A phenylalanine in a loop, with leucine, valine and isoleucine side chains nearby, marked the largely hydrophobic site on this target, a HIT domain-containing protein.

Target sequence: MDCLFCKIINGEVPAQVVYEDKSVLAFLDLFPSNPGHVLVVPKKHCENLLDASGEDLRSLISVIPKIATAALKSVECEGFNLAVNNGQVAGQVIPHLHFHIVPRIEGDGHELFHGTRAKVEDLEEIKEKLRRNLSA

The starting design was a helical minibinder of 81 residues: MSEKVKKIKERLNKAGEKSPRIKYVAEVVSDITDEGELLYALFYLSALFAAGLIKEPPYAGKFTPEEKKLMEEVIEELENQ

Computed backbone of the complex, before any changes:
Amino acid sequence: MDCLFCKIINGEVPAQVVYEDKSVLAFLDLFPSNPGHVLVVPKKHCENLLDASGEDLRSLISVIPKIATAALKSVECEGFNLAVNNGQVAGQVIPHLHFHIVPRIEGDGHELFHGTRAKVEDLEEIKEKLRRNLSA
Amino acid sequence: MSEKVKKIKERLNKAGEKSPRIKYVAEVVSDITDEGELLYALFYLSALFAAGLIKEPPYAGKFTPEEKKLMEEVIEELENQ
């Protein structure tokens, strides 16, 4: 297996680990978007959010607030993004589920999602499709 | 800095003279002296270029087969002792 994050979890590749429990490892991103950028990963390999077990998802989300709080205090900033890229089209580089905790600083230049107003007819159509797929 | 790290960086610098993507790799790792830190960086950069997510010239695109082979070889050397 050539998964970088599995190698970090197993100690085969060193990383700056900031949190570890039975299910979760968190370490600093070597190429941070901002100071204090943390990656939070399940120890059990899965590729993205859609592949993760409910148990692993609960383990991840339960520790993320504590890690984020520590990151904000450590870099003295007031906000952060929590993000997960699922699939290459969304920018996922390493095929192992990882949450990004990115501390944010006013004027740091990072862009957020930006949308435009949708037509009501298009929204109704998508709503109907989504309801069908969620009940399937 | 170990002799292994020096030789790998020299190999990357030389290949980077003819490859913009390997030149980028060489530049990113130019100040890394620790073997473990270098291994992390090379794994990540290999995955980054394999995915083809960099769009800015001259770095845009995926590694060529020759570039990919070079990266696999230097990573393997770092992993093996």

Its third helix supplied most of the interface. Binder Y40 lay against target L4, I8, V13, A15 and L30, while binder Y44 met that phenylalanine, F31, along with target V93 and I94. From the fourth helix, binder E79 formed a salt bridge with target K7. All substitutions below were made in the binder. Every structure and outcome came from a prediction, and none was confirmed by experiment.

Round 1 combined F43E with E72D, and computed binding stayed about level. Binder F43 had touched target L4, K7 and V13. Glutamate lost V13 but added a salt bridge to K7, perhaps an even trade, while position 72 made no lasting target contact in either form. The starting design remained the running best.

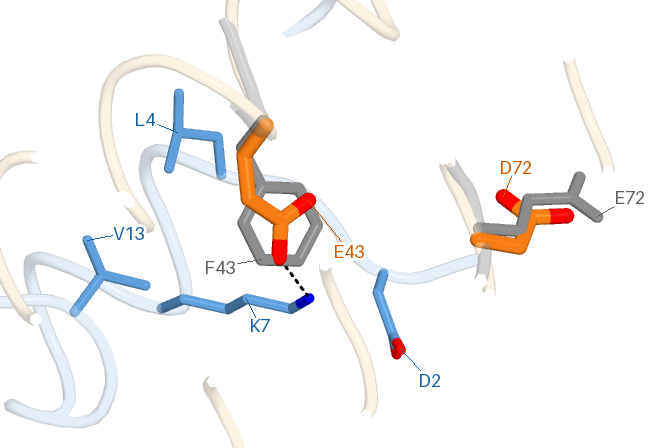
F43E and E72D beside target D2, L4, K7 and V13, with old side chains gray, new ones orange and target residues blue. These views use one predicted model apiece and draw its polar contacts as dashes; a bond that most other predictions lack is treated as absent in the text.

In round 2, F43V and L53Y made the modelled interface deteriorate. The short valine reached only target L4, and tyrosine kept target G91 but lost the leucine's contact with V93. Binder L39 also left target V13, although binder L45 gained target F31. Thinner hydrophobic packing may have been the cost, but neither substitution could be blamed alone.

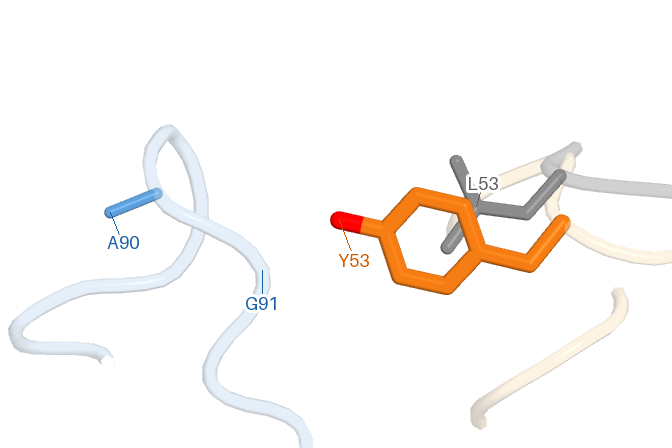
L53Y near target A90 and G91, with the old binder laid onto the new pose.

Round 3, G36P with L39F, was predicted to be very harmful. Binder G36 had grazed target V13 and P14, and L39 had rested on V13. The variant could not be placed reliably, so a helix disturbed by proline and crowding by the larger ring were only possibilities.

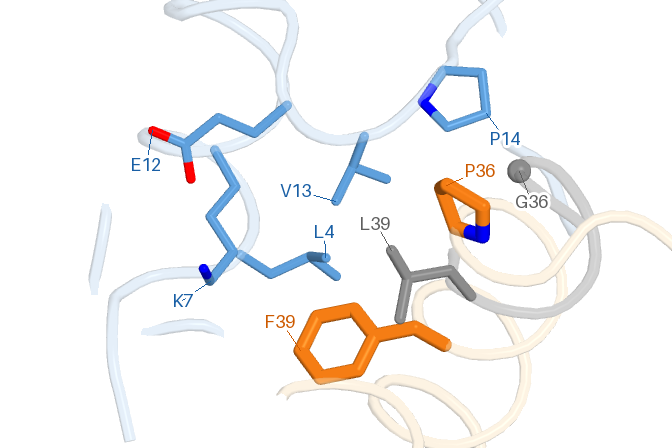
L39F and G36P with target L4, K7, E12, V13 and P14.

With L45V and L48W in round 4, computed binding went down sharply. Binder L48 had leaned on target V93, whereas L45 had no steady partner. No dependable pose emerged. Tryptophan may have been too bulky, or the β-branched valine may have weakened the helix.

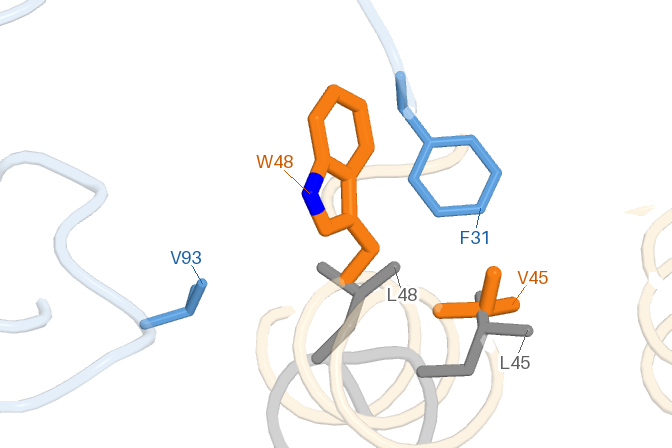
L48W and L45V with target F31 and V93.

Round 5 paired Y44E with L48M, leaving the design far less likely to bind, by the model. The tyrosine had covered target F31, V93 and I94, with binder L48 also on V93. The new pose was uncertain, but a carboxylate would be expected to suit that nonpolar patch poorly.

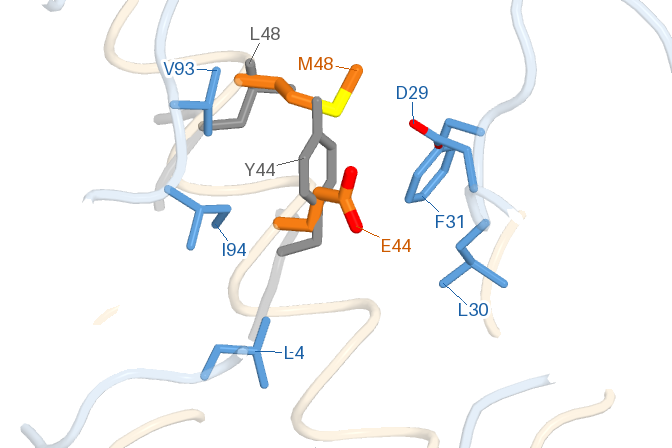
Y44E and L48M with target L4, D29, L30, F31, V93 and I94.

Round 6 tried Y44K alone, and the modelled interface deteriorated severely, with no reliable pose. Replacing this one ring was therefore enough to do the damage. Target F31, V93 and I94 seemed to want a broad hydrophobic partner, probably because burying a charge there strips away its water without compensation.

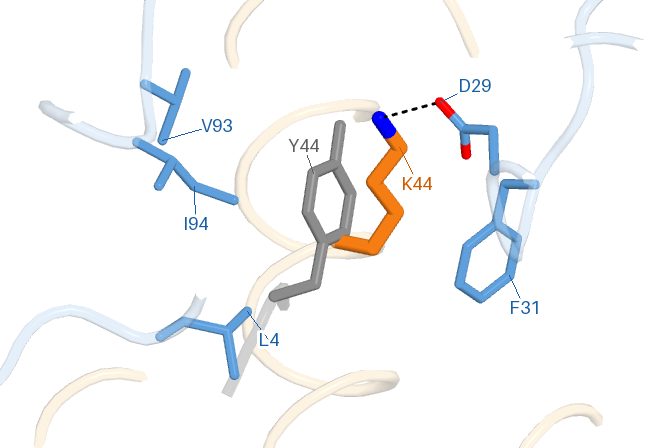
Y44K with target L4, D29, F31, V93 and I94.

A47S and L48F, in round 7, were predicted to be harmful. Binder A47 had just reached target V93 and I94, next to L48 on V93. The new contacts could not be established, though a hydroxyl beside nonpolar groups or a rigid ring in place of leucine could each have fitted badly.

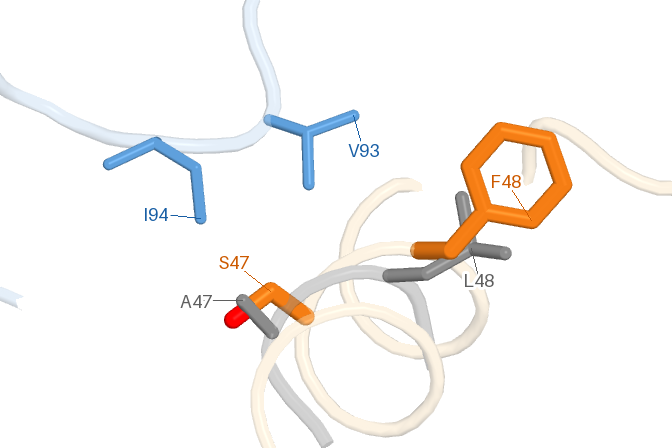
A47S and L48F with target V93 and I94.

In round 8, F43M and Y44F left the modelled interface about as good as before, and they were not kept. Methionine held target L4 and K7 but not V13. Phenylalanine retained target F31, V93 and I94, suggesting that the ring at binder position 44 mattered more than its hydroxyl.

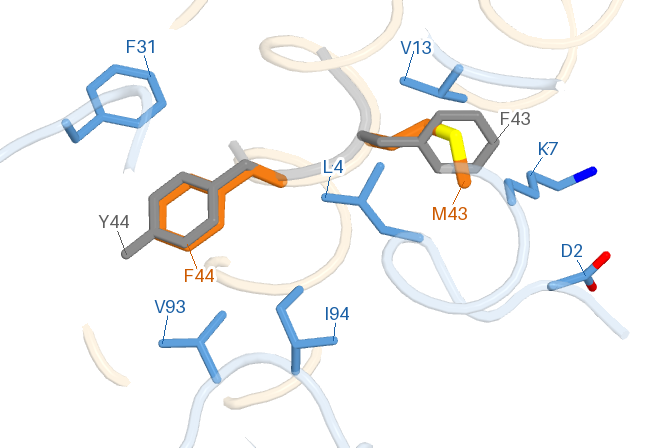
Y44F and F43M with target D2, L4, K7, V13, F31, V93 and I94.

Round 9 made the single substitution A47L, and computed binding fell steeply. Alanine's light contact with target V93 and I94 might have looked like a gap to fill, yet leucine gave no trustworthy pose. There was probably room only for a small side chain.

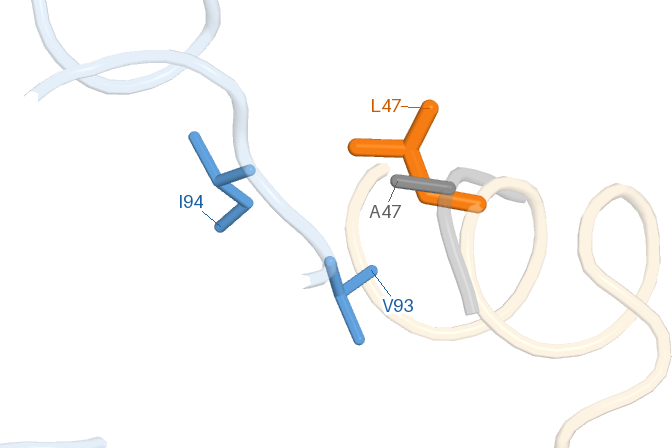
A47L with target V93 and I94.

Round 10 made the single substitution A51V, and the modelled interface improved. Both side chains lay against target Q88, so no new partner explained the gain. Valine's extra methyl groups may have fitted more closely along the glutamine's carbon chain. This variant became the running best.

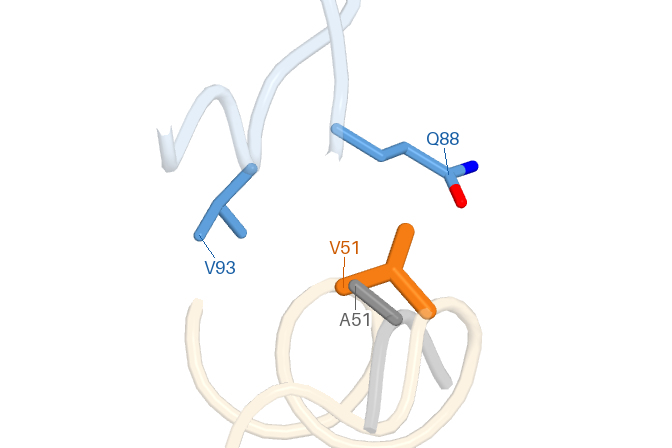
A51V with target Q88 and V93.

On that background, Y40K in round 11 was predicted to be strongly harmful. Tyrosine had spanned target L4, I8, V13, A15 and L30, and the lysine variant found no convincing pose. A slender, charged chain was presumably a poor replacement for a ring in this hydrophobic cluster.

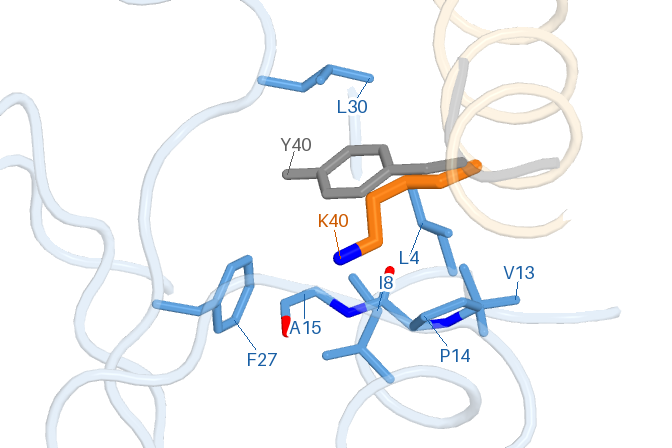
Y40K, laid onto the earlier design's pose, with target L4, I8, V13, P14, A15, F27 and L30.

Round 12 brought E37F and L48M, and computed binding went up. Glutamate had touched target L30, whereas phenylalanine lay along target P14, A15 and Q16. Methionine only brushed target V93. Elsewhere, binder L45 gained target F31 and binder L53 shifted from target G91 to V93, while binder Y40 and F43 lost target A15 and V13, respectively. The ring's cover of the loop was a plausible cause, though it was not tested alone. Both substitutions joined the running best.

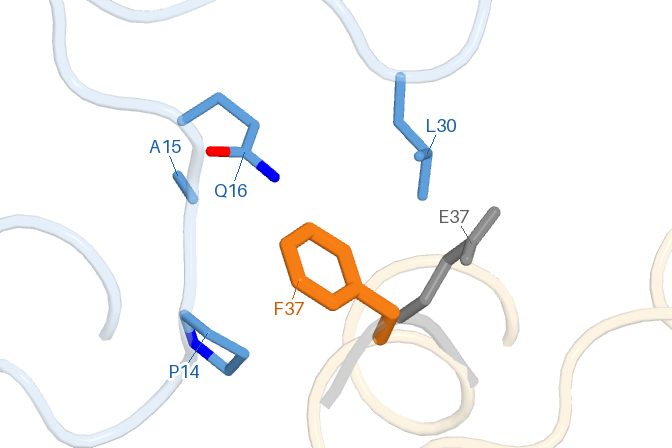
E37F with target P14, A15, Q16 and L30.

After D34G and A41L in round 13, the design was much less likely to bind, by the model. Binder D34 had skimmed target P14, and A41 had sat against target F31. Without a reliable pose the cause stayed open: leucine may have crowded F31, or glycine may have loosened the binder's loop.

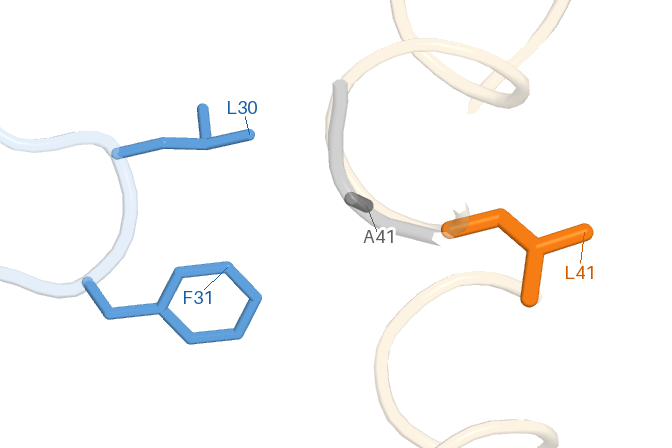
A41L, laid onto the earlier design's pose, with target L30 and F31.

Round 14, V28N with F43T, was predicted to be helpful. Asparagine kept valine's contact with target F31. Threonine touched only target L4, where phenylalanine in the running best had reached M1, L4 and K7. These contacts did not explain the gain. The pair was carried forward together.

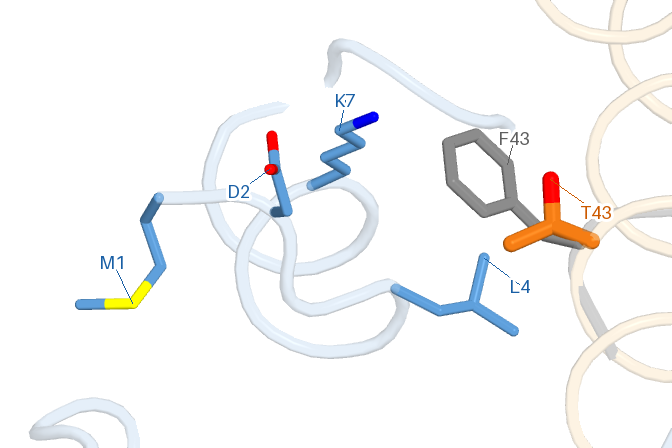
F43T with target M1, D2, L4 and K7.

In round 15, F37E and M48Y made the modelled interface deteriorate greatly. Glutamate gave up the ring's packing on target P14, A15 and Q16, keeping only a faint touch on P14. Tyrosine, like methionine, hardly reached target V93, which gained binder A47 and lost binder L53. The result fitted a useful role for F37, although the tyrosine could have shared the blame.

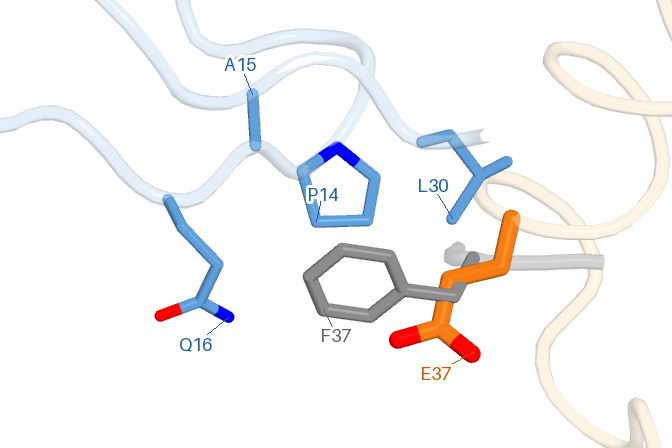
F37E with target P14, A15, Q16 and L30.

Round 16 combined Y40P and A41F, and computed binding dropped far below that of the running best. Proline kept target V13 but lost L4, I8 and L30, and binder F37 slipped off target A15. F41 added target L30 to its contact with F31, apparently too little to offset a missing tyrosine and a possibly distorted helix.

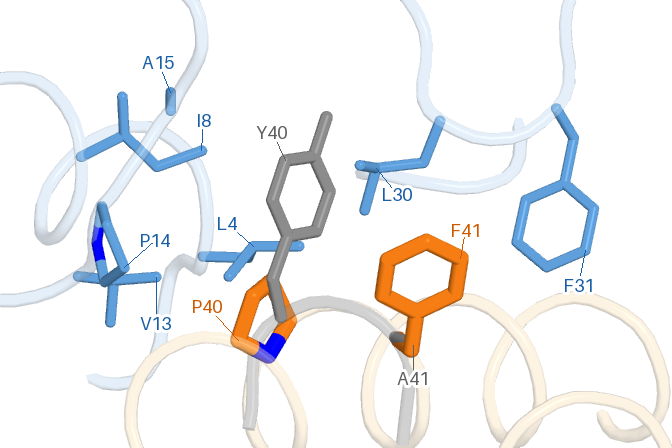
Y40P and A41F with target L4, I8, V13, P14, A15, L30 and F31.

The best design overall came from round 14 and carried V28N, E37F, F43T, L48M and A51V. By the model, it was far more likely to bind than the starting design, and its interface was predicted with confidence.

Final sequence: MSEKVKKIKERLNKAGEKSPRIKYVAENVSDITDEGFLLYALTYLSAMFAVGLIKEPPYAGKFTPEEKKLMEEVIEELENQ

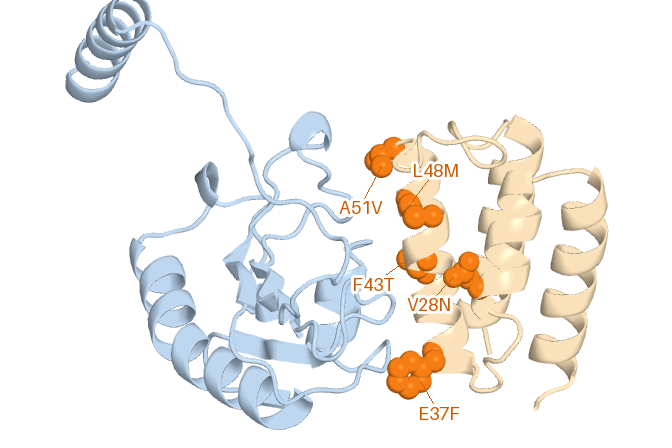
The whole final complex, with the target pale blue, the binder pale orange and side chains that differ from the start as orange spheres.

The predictions favored a binder helix carrying aromatic rings at position 40, against target L4, I8, V13 and L30, and at position 44, against target F31, V93 and I94, where tyrosine or phenylalanine served. They also favored valine at 51 against target Q88 and, on the evidence of paired substitutions, phenylalanine at 37 along target P14, A15 and Q16. The best design retained binder L39 and L53 as supporting hydrophobic contacts, along with the salt bridge from binder E79 to target K7. Position 43 did not need a ring.

The clearest things to avoid were charge at binder positions 40 and 44 and bulk at 47. Prolines in the third helix, larger residues at 41 and aromatics at 48 also accompanied losses in computed binding, though always alongside another substitution. In the model, this target preferred rings on its broad hydrophobic patches, alanines at 41 and 47, and leucine or methionine at 48.